# Mutations in a minibinder designed against RelG

The target is the toxin RelG from Aminivibrio.

Target sequence: MSPTYSVSIKKDAVKAIAAFDRTYQRRIAEVLRTLASDPRPRGCAPLKGIPDTWRVRVGDIRIVYEINDSVLLVHVVRIAHRRDVCRKL

Starting binder sequence: SEEEREELLEALNELREKYGDEIADEASDMAGYLVDNLGVDVKAVTAIVRKNLADSPEAVLEGLKEAAEAARQ

Predicted structure:
Amino acid sequence: MSPTYSVSIKKDAVKAIAAFDRTYQRRIAEVLRTLASDPRPRGCAPLKGIPDTWRVRVGDIRIVYEINDSVLLVHVVRIAHRRDVCRKL
Amino acid sequence: SEEEREELLEALNELREKYGDEIADEASDMAGYLVDNLGVDVKAVTAIVRKNLADSPEAVLEGLKEAAEAARQ
């Protein structure tokens, strides 16, 4: 029996989801549900050099998240389009 | 500024043309995380990419990793 992770989403990542069209919003939501039961799905990769941080791709969207296996927590820290490199200026 | 963001995109596109999509996508994910999540100055990230671009793709990624480590302290 696989453990279930709690998935939390950083405020800025929630805002980013709202900016995508509904098709992407639904696809993102499905991937986030999957992370609760499988935080390292096929196609995920670590963010090199950054501890406990992973990314998964949904088409052109990147979901960056942190995993804490000790407390079964997935914390989504960034959701962005491949071509939208940064939002803070 | 939007101009600073465009300069970063241009640097990442140069990386893509020189070393391919996989390296450029990886650098873009790291660059976005540095700027948006760690608050690193966009111009500093651009400089790291451009400074190391001619050396190797590994040098670019290592520079971005070092910036992330510094910002987390």

All structures here are computed, and each outcome reflects a prediction of the interface rather than a measured affinity.

## Gly32 to Asp

The first trial replaces Gly32 in binder helix 2, whose backbone hydrogen-bonds to target Arg78. Predicted affinity is lower, and the starting design remains the baseline. The aspartate forms salt bridges with target Arg62 and Arg78, but binder Asp25 loses Arg62, and hydrogen bonds from binder Asp36 and Asn37 also drop out. Adding a side chain here probably displaces its neighbors, despite the suitable charge.

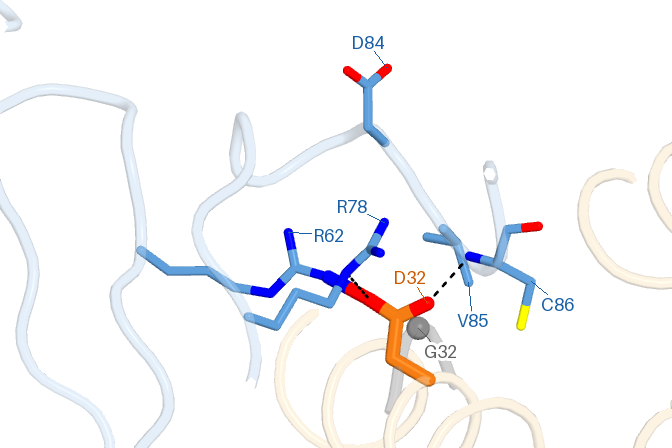
Gly32 to Asp near target Arg62, Arg78 and Cys86, with the old residue gray, the new one orange and target residues blue. These views use one predicted model apiece and draw its polar contacts as dashes; the text counts only contacts that most of the models share.

## Val35 to Ile

Binder Val35, in helix 2, rests against target Cys86. With isoleucine, the modelled interface is essentially unchanged, and the baseline keeps valine. The longer side chain meets the same cysteine, so its extra carbon appears to add little.

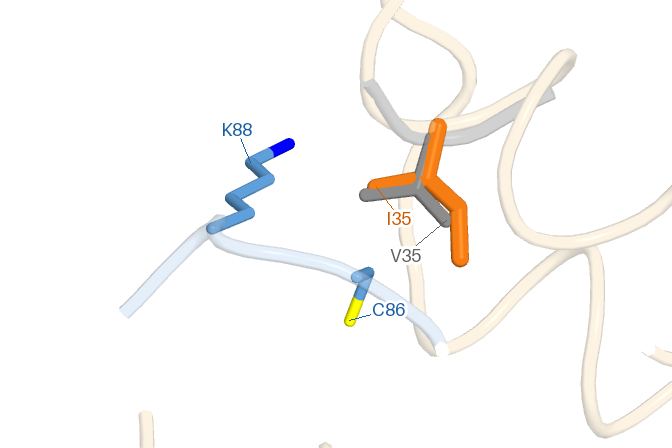
Val35 to Ile beside target Cys86 and Lys88.

## Leu8 to Phe

Leu8 in binder helix 1 only grazes target Val85. Phenylalanine leaves predicted affinity about the same and is not retained. The ring lies against target Val85 and Cys86 while binder Arg5 loses its packing against Cys86, possibly trading one contact for another.

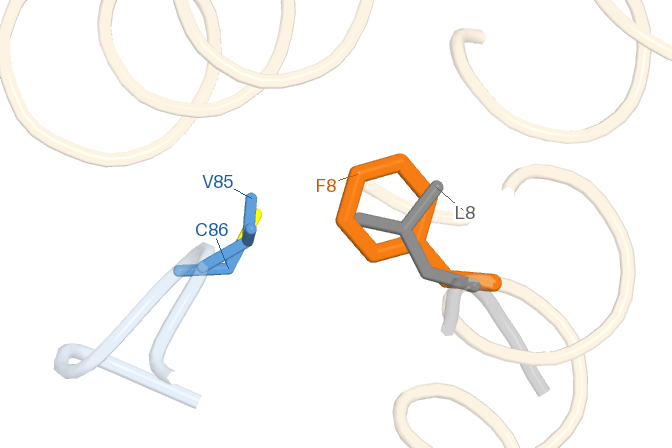
Leu8 to Phe with target Val85 and Cys86.

## Leu12 to Met

One turn along helix 1, binder Leu12 contacts target Val85. The mutation to methionine makes no appreciable difference to the modelled interface, so leucine stays. Methionine also reaches Val85, suggesting that either nonpolar side chain covers it adequately.

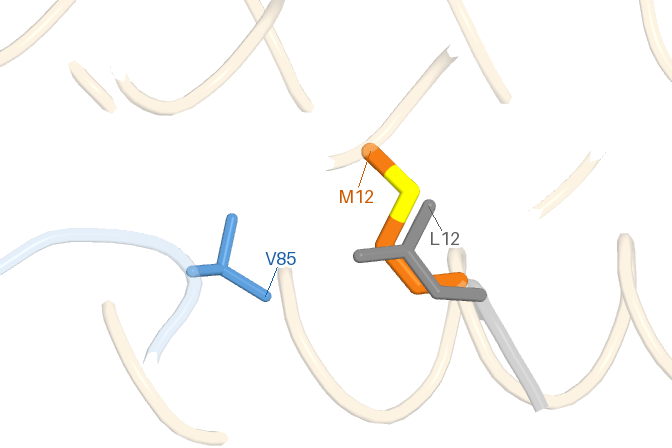
Leu12 to Met next to target Val85.

## Asp29 to Lys

This trial reverses the charge of binder Asp29, which forms salt bridges from helix 2 to Arg55 and Arg62 on the target's strands. Predicted affinity is far lower, and the mutation is discarded. The variant cannot be placed on the target with confidence, so its contacts are unknown. Lysine presumably replaces attraction to these arginines with repulsion.

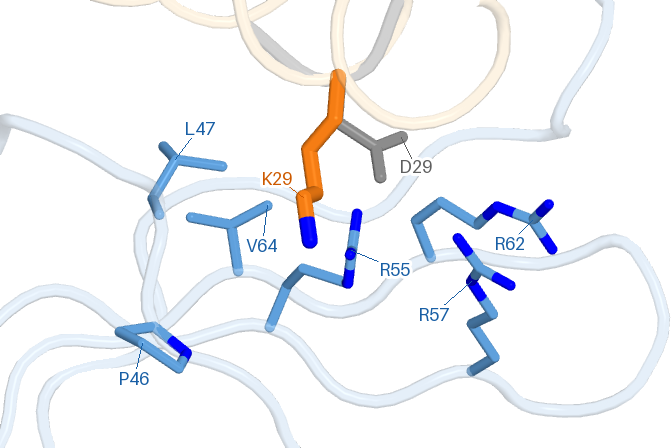
Asp29 to Lys, overlaid on the baseline pose, near target Arg55, Arg57 and Arg62.

## Arg72 to Lys

Near the end of helix 4, binder Arg72 leans on target Ile50. Predicted affinity holds level with lysine, and the baseline stands. Lysine only brushes Ile50, which suggests that this contact contributes little.

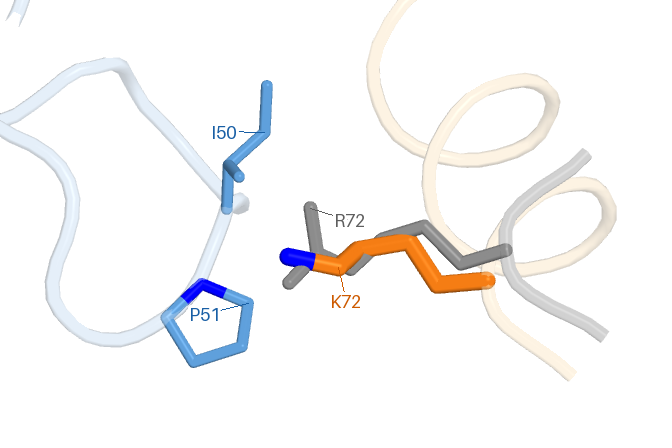
Arg72 to Lys near target Ile50 and Pro51.

## Arg16 to Lys

Arg16 in binder helix 1 sits close to the similarly charged target Arg82. The modelled interface is comparable with lysine, which is not adopted. Lysine makes no persistent contact with the target, and binder Asp25 gains a salt bridge to target Arg57. Any relief of repulsion may be limited because the positive charge remains.

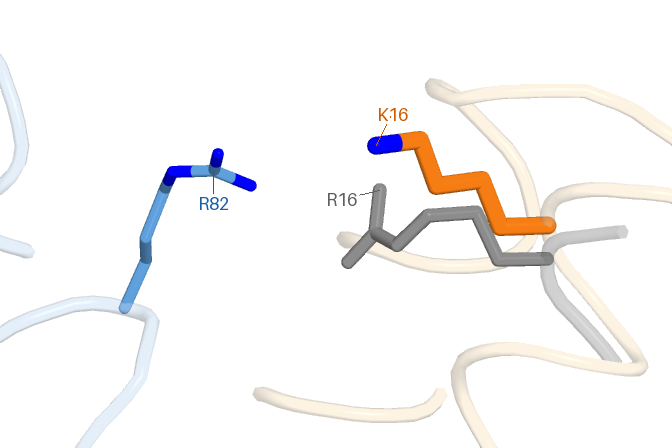
Arg16 to Lys with target Arg82.

## Leu61 to Phe

Binder Leu61, in helix 4, has no consistent contact with the target. With phenylalanine, predicted affinity is higher, and this variant becomes the baseline. The ring reaches Lys48 in a target loop. Lysine's long hydrocarbon stem offers an aromatic ring a surface to lie against, which probably accounts for the gain.

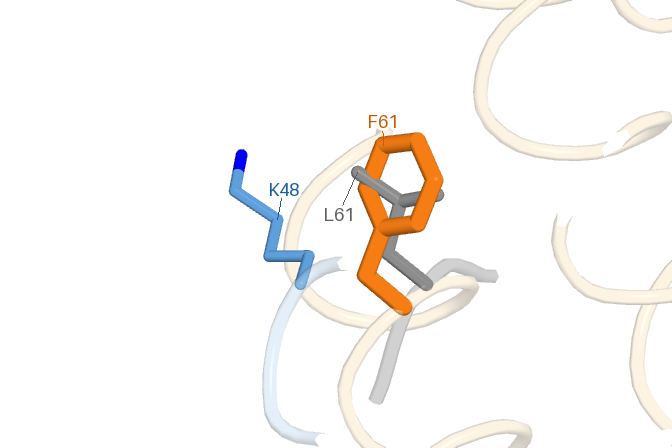
Leu61 to Phe beside target Lys48.

## Arg5 to Tyr

In the current baseline, Arg5 of binder helix 1 touches Leu89 at the target's C-terminus. The modelled interface improves with tyrosine, and the mutation joins Phe61 in the baseline. Tyrosine hydrogen-bonds to the backbone of target Val85 and lies against Cys86 and Lys88, while binder Asp36 shifts from target Lys88 toward Arg87. The benefit may come less from these particular contacts than from removing a positive charge beside a basic tail.

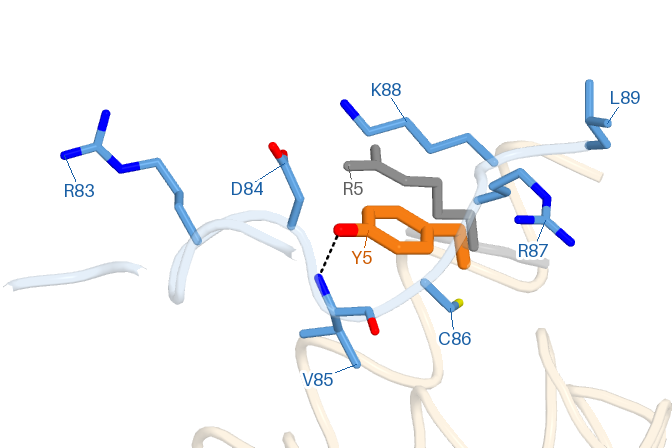
Arg5 to Tyr along the target's tail, from Arg83 to Leu89.

## Met30 to Thr

Met30 in binder helix 2 lies against target Lys48 and Ile50. Threonine gives higher predicted affinity and is carried forward with Tyr5 and Phe61. It retains the Ile50 contact and hydrogen-bonds to the backbone of Lys48. Nearby, binder Glu26 trades its salt bridge with Lys48 for packing, and binder Asp29 switches from target Arg55 to Arg57. A small polar side chain probably lets the target loop settle more snugly.

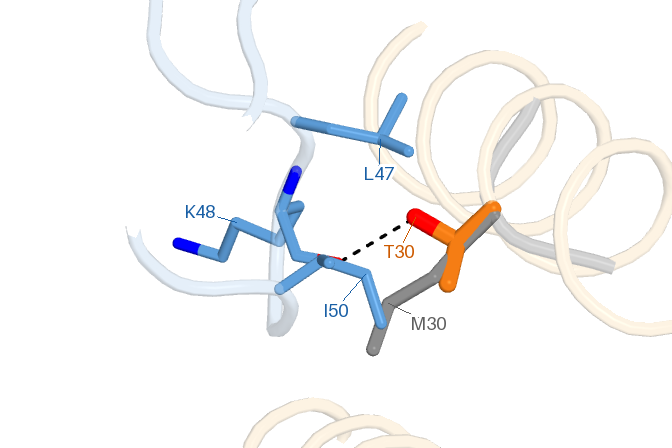
Met30 to Thr with target Leu47, Lys48 and Ile50.

## Thr30 to Trp

The next trial puts tryptophan in place of binder Thr30, which bonds to the target Lys48 backbone and touches Ile50. The modelled interface deteriorates sharply, so threonine stays. Tryptophan contacts target Leu47, Lys48 and Ile50, but the hydrogen bond disappears, and binder Glu26 and Phe61 no longer rest against Lys48. The bulky ring likely pushes the loop away from its other partners.

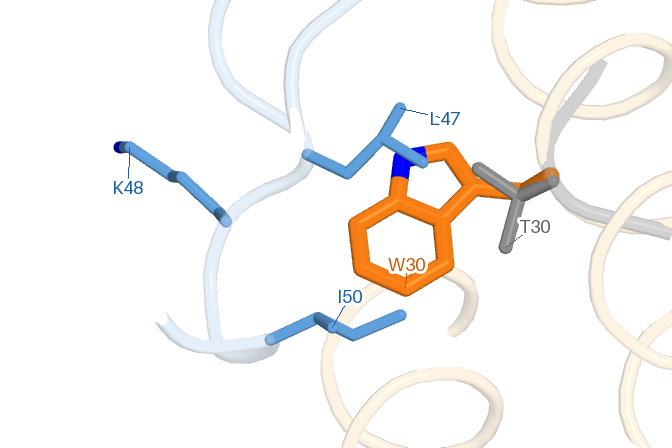
Thr30 to Trp beside target Leu47, Lys48 and Ile50.

## Lys65 to Pro

Binder Lys65 contacts target Gly49 from within helix 4. Predicted affinity is much lower with proline, and the baseline is kept. Proline still touches Gly49, but binder Thr30 loses its hydrogen bond to target Lys48. Lacking a backbone amide hydrogen, proline may distort the helix and disturb the fit around this loop.

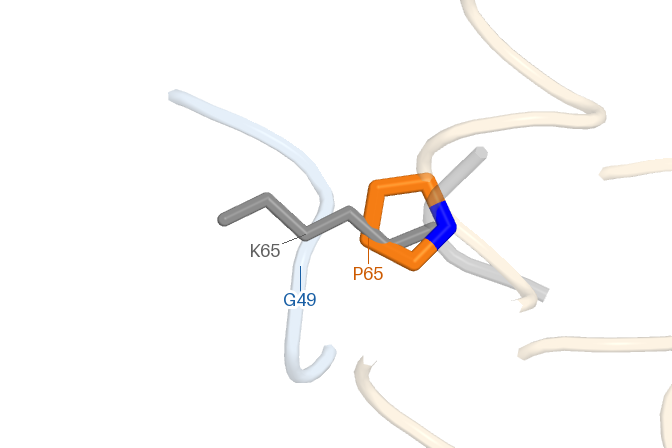
Lys65 to Pro next to target Gly49.

## Arg72 to Val

In this baseline, binder Arg72 hydrogen-bonds to target Thr53. Valine leaves the modelled interface about as it was and is not carried forward. It has no lasting contact with the target, so, as the lysine trial also suggests, this position seems peripheral.

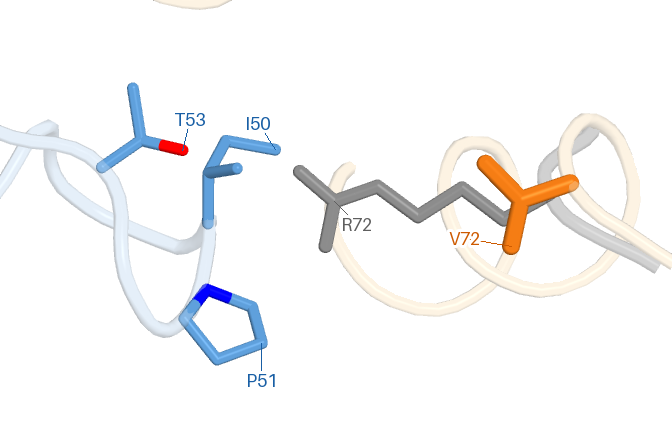
Arg72 to Val near target Ile50, Pro51 and Thr53.

## Leu34 to Phe

Leu34 in binder helix 2 makes only glancing contact with target Ile50. On mutation to phenylalanine, the modelled interface deteriorates markedly, and leucine is retained. The ring meets Ile50 more fully, while binder Asp36 loses its packing against target Arg78 and binder Asp29 moves from target Arg57 to Arg55. These contacts do not readily explain so large a loss, although crowding is possible.

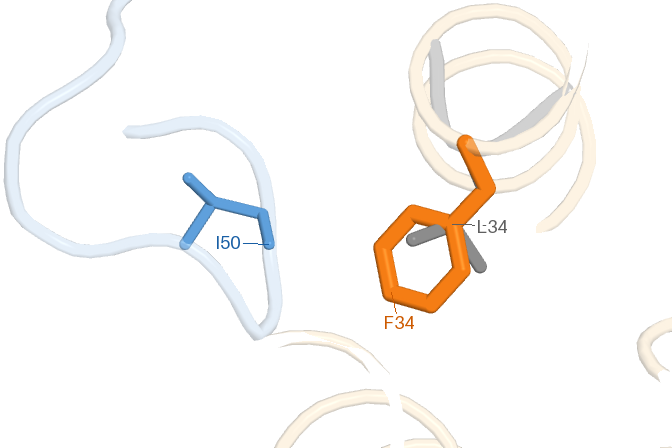
Leu34 to Phe with target Ile50.

## Glu26 to Asp

Binder Glu26, in helix 2, rests against target Lys48. Shortening it to aspartate yields similar predicted affinity, so the baseline stands. Aspartate keeps that contact and forms salt bridges with target Arg55 and Arg57, but binder Glu22 loses its bridge to Arg57. The acidic residues may simply be exchanging partners.

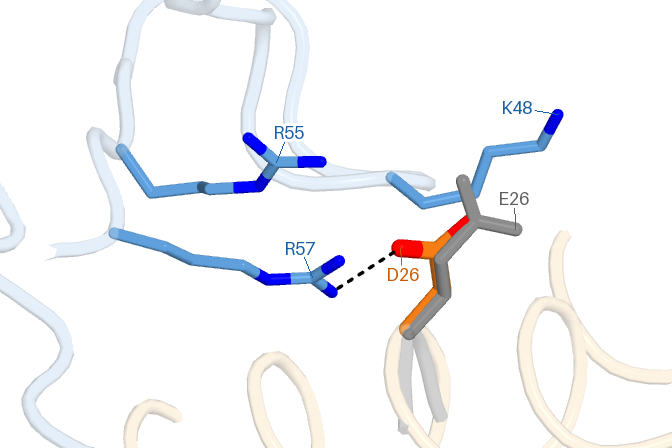
Glu26 to Asp near target Lys48, Arg55 and Arg57.

## Asp29 to Gly

Binder Asp29 now forms salt bridges with target Arg57 and Arg62. Predicted affinity is lower with glycine, and aspartate stays. Glycine merely skims target Leu47 and Arg78, and binder Asp25 also loses its bridge to Arg62. Together with the larger loss for lysine, this points to a preference for negative charge, though glycine may also loosen the helix.

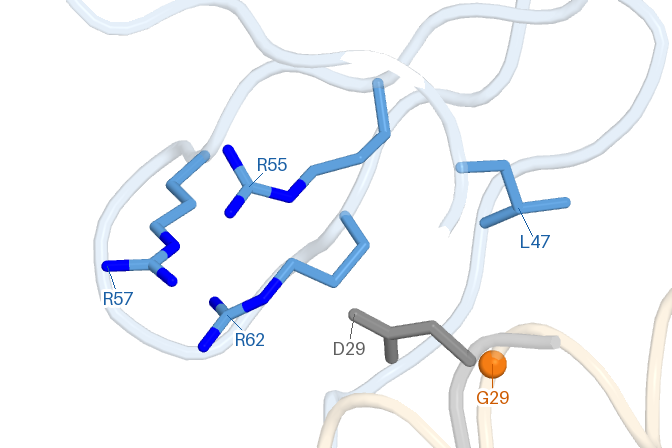
Asp29 to Gly with target Leu47, Arg55, Arg57 and Arg62.

## Tyr5 to Pro

Binder Tyr5 hydrogen-bonds to the target Val85 backbone and contacts Cys86 and Lys88. The modelled interface is little changed by proline, and the baseline keeps tyrosine. Proline touches target Lys88 and Leu89 without that hydrogen bond, supporting the idea that removing arginine matters more than adding tyrosine. Its tolerance here may reflect a position near the start of the helix, where proline is less disruptive.

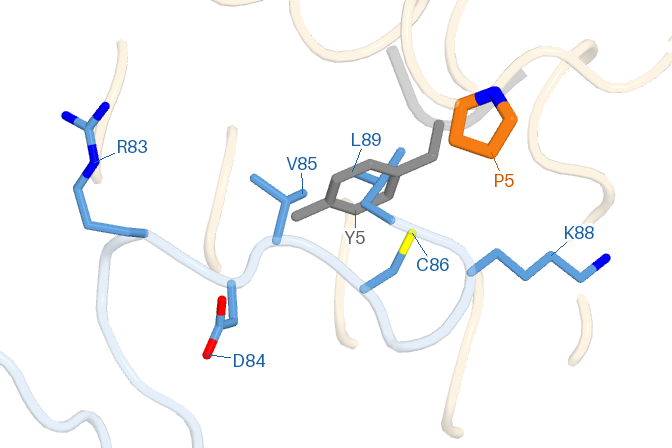
Tyr5 to Pro near target Val85, Cys86, Lys88 and Leu89.

## Final design and target preferences

The best design combines Leu61 to Phe, Arg5 to Tyr and Met30 to Thr. Its interface is modelled with confidence, and its predicted affinity is far higher than that of the starting design.

Final binder sequence: SEEEYEELLEALNELREKYGDEIADEASDTAGYLVDNLGVDVKAVTAIVRKNLADSPEAVFEGLKEAAEAARQ

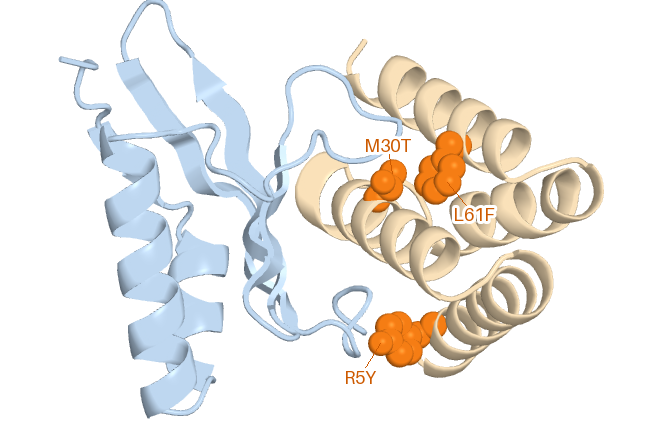
The final complex, with the target pale blue, the binder pale orange and side chains that differ from the start shown as orange spheres.

The predictions favor an acidic face on binder helix 2. Asp29 engages target Arg57 and Arg62, supported by binder Glu22, Asp25 and Asp36, which between them reach target Arg57, Arg62, Arg78 and Arg82. Binder Tyr33 covers target Leu47, Ile50 and Val77, although no trial tests its contribution.

At the target loop from Lys48 to Ile50, the models favor a small hydrogen-bonding side chain at binder position 30 and an aromatic ring at 61. Along the target's tail, they favor an uncharged residue at binder position 5, with nonpolar residues at 9, 12 and 35 covering target Val85 and Cys86. Binder position 72 appears tolerant.

The predictions argue against removing or reversing the charge at binder position 29, replacing Gly32 with aspartate, placing bulky rings at 30 or 34, and introducing proline at 65. A new contact appears worthwhile only when the surrounding fit can accommodate it.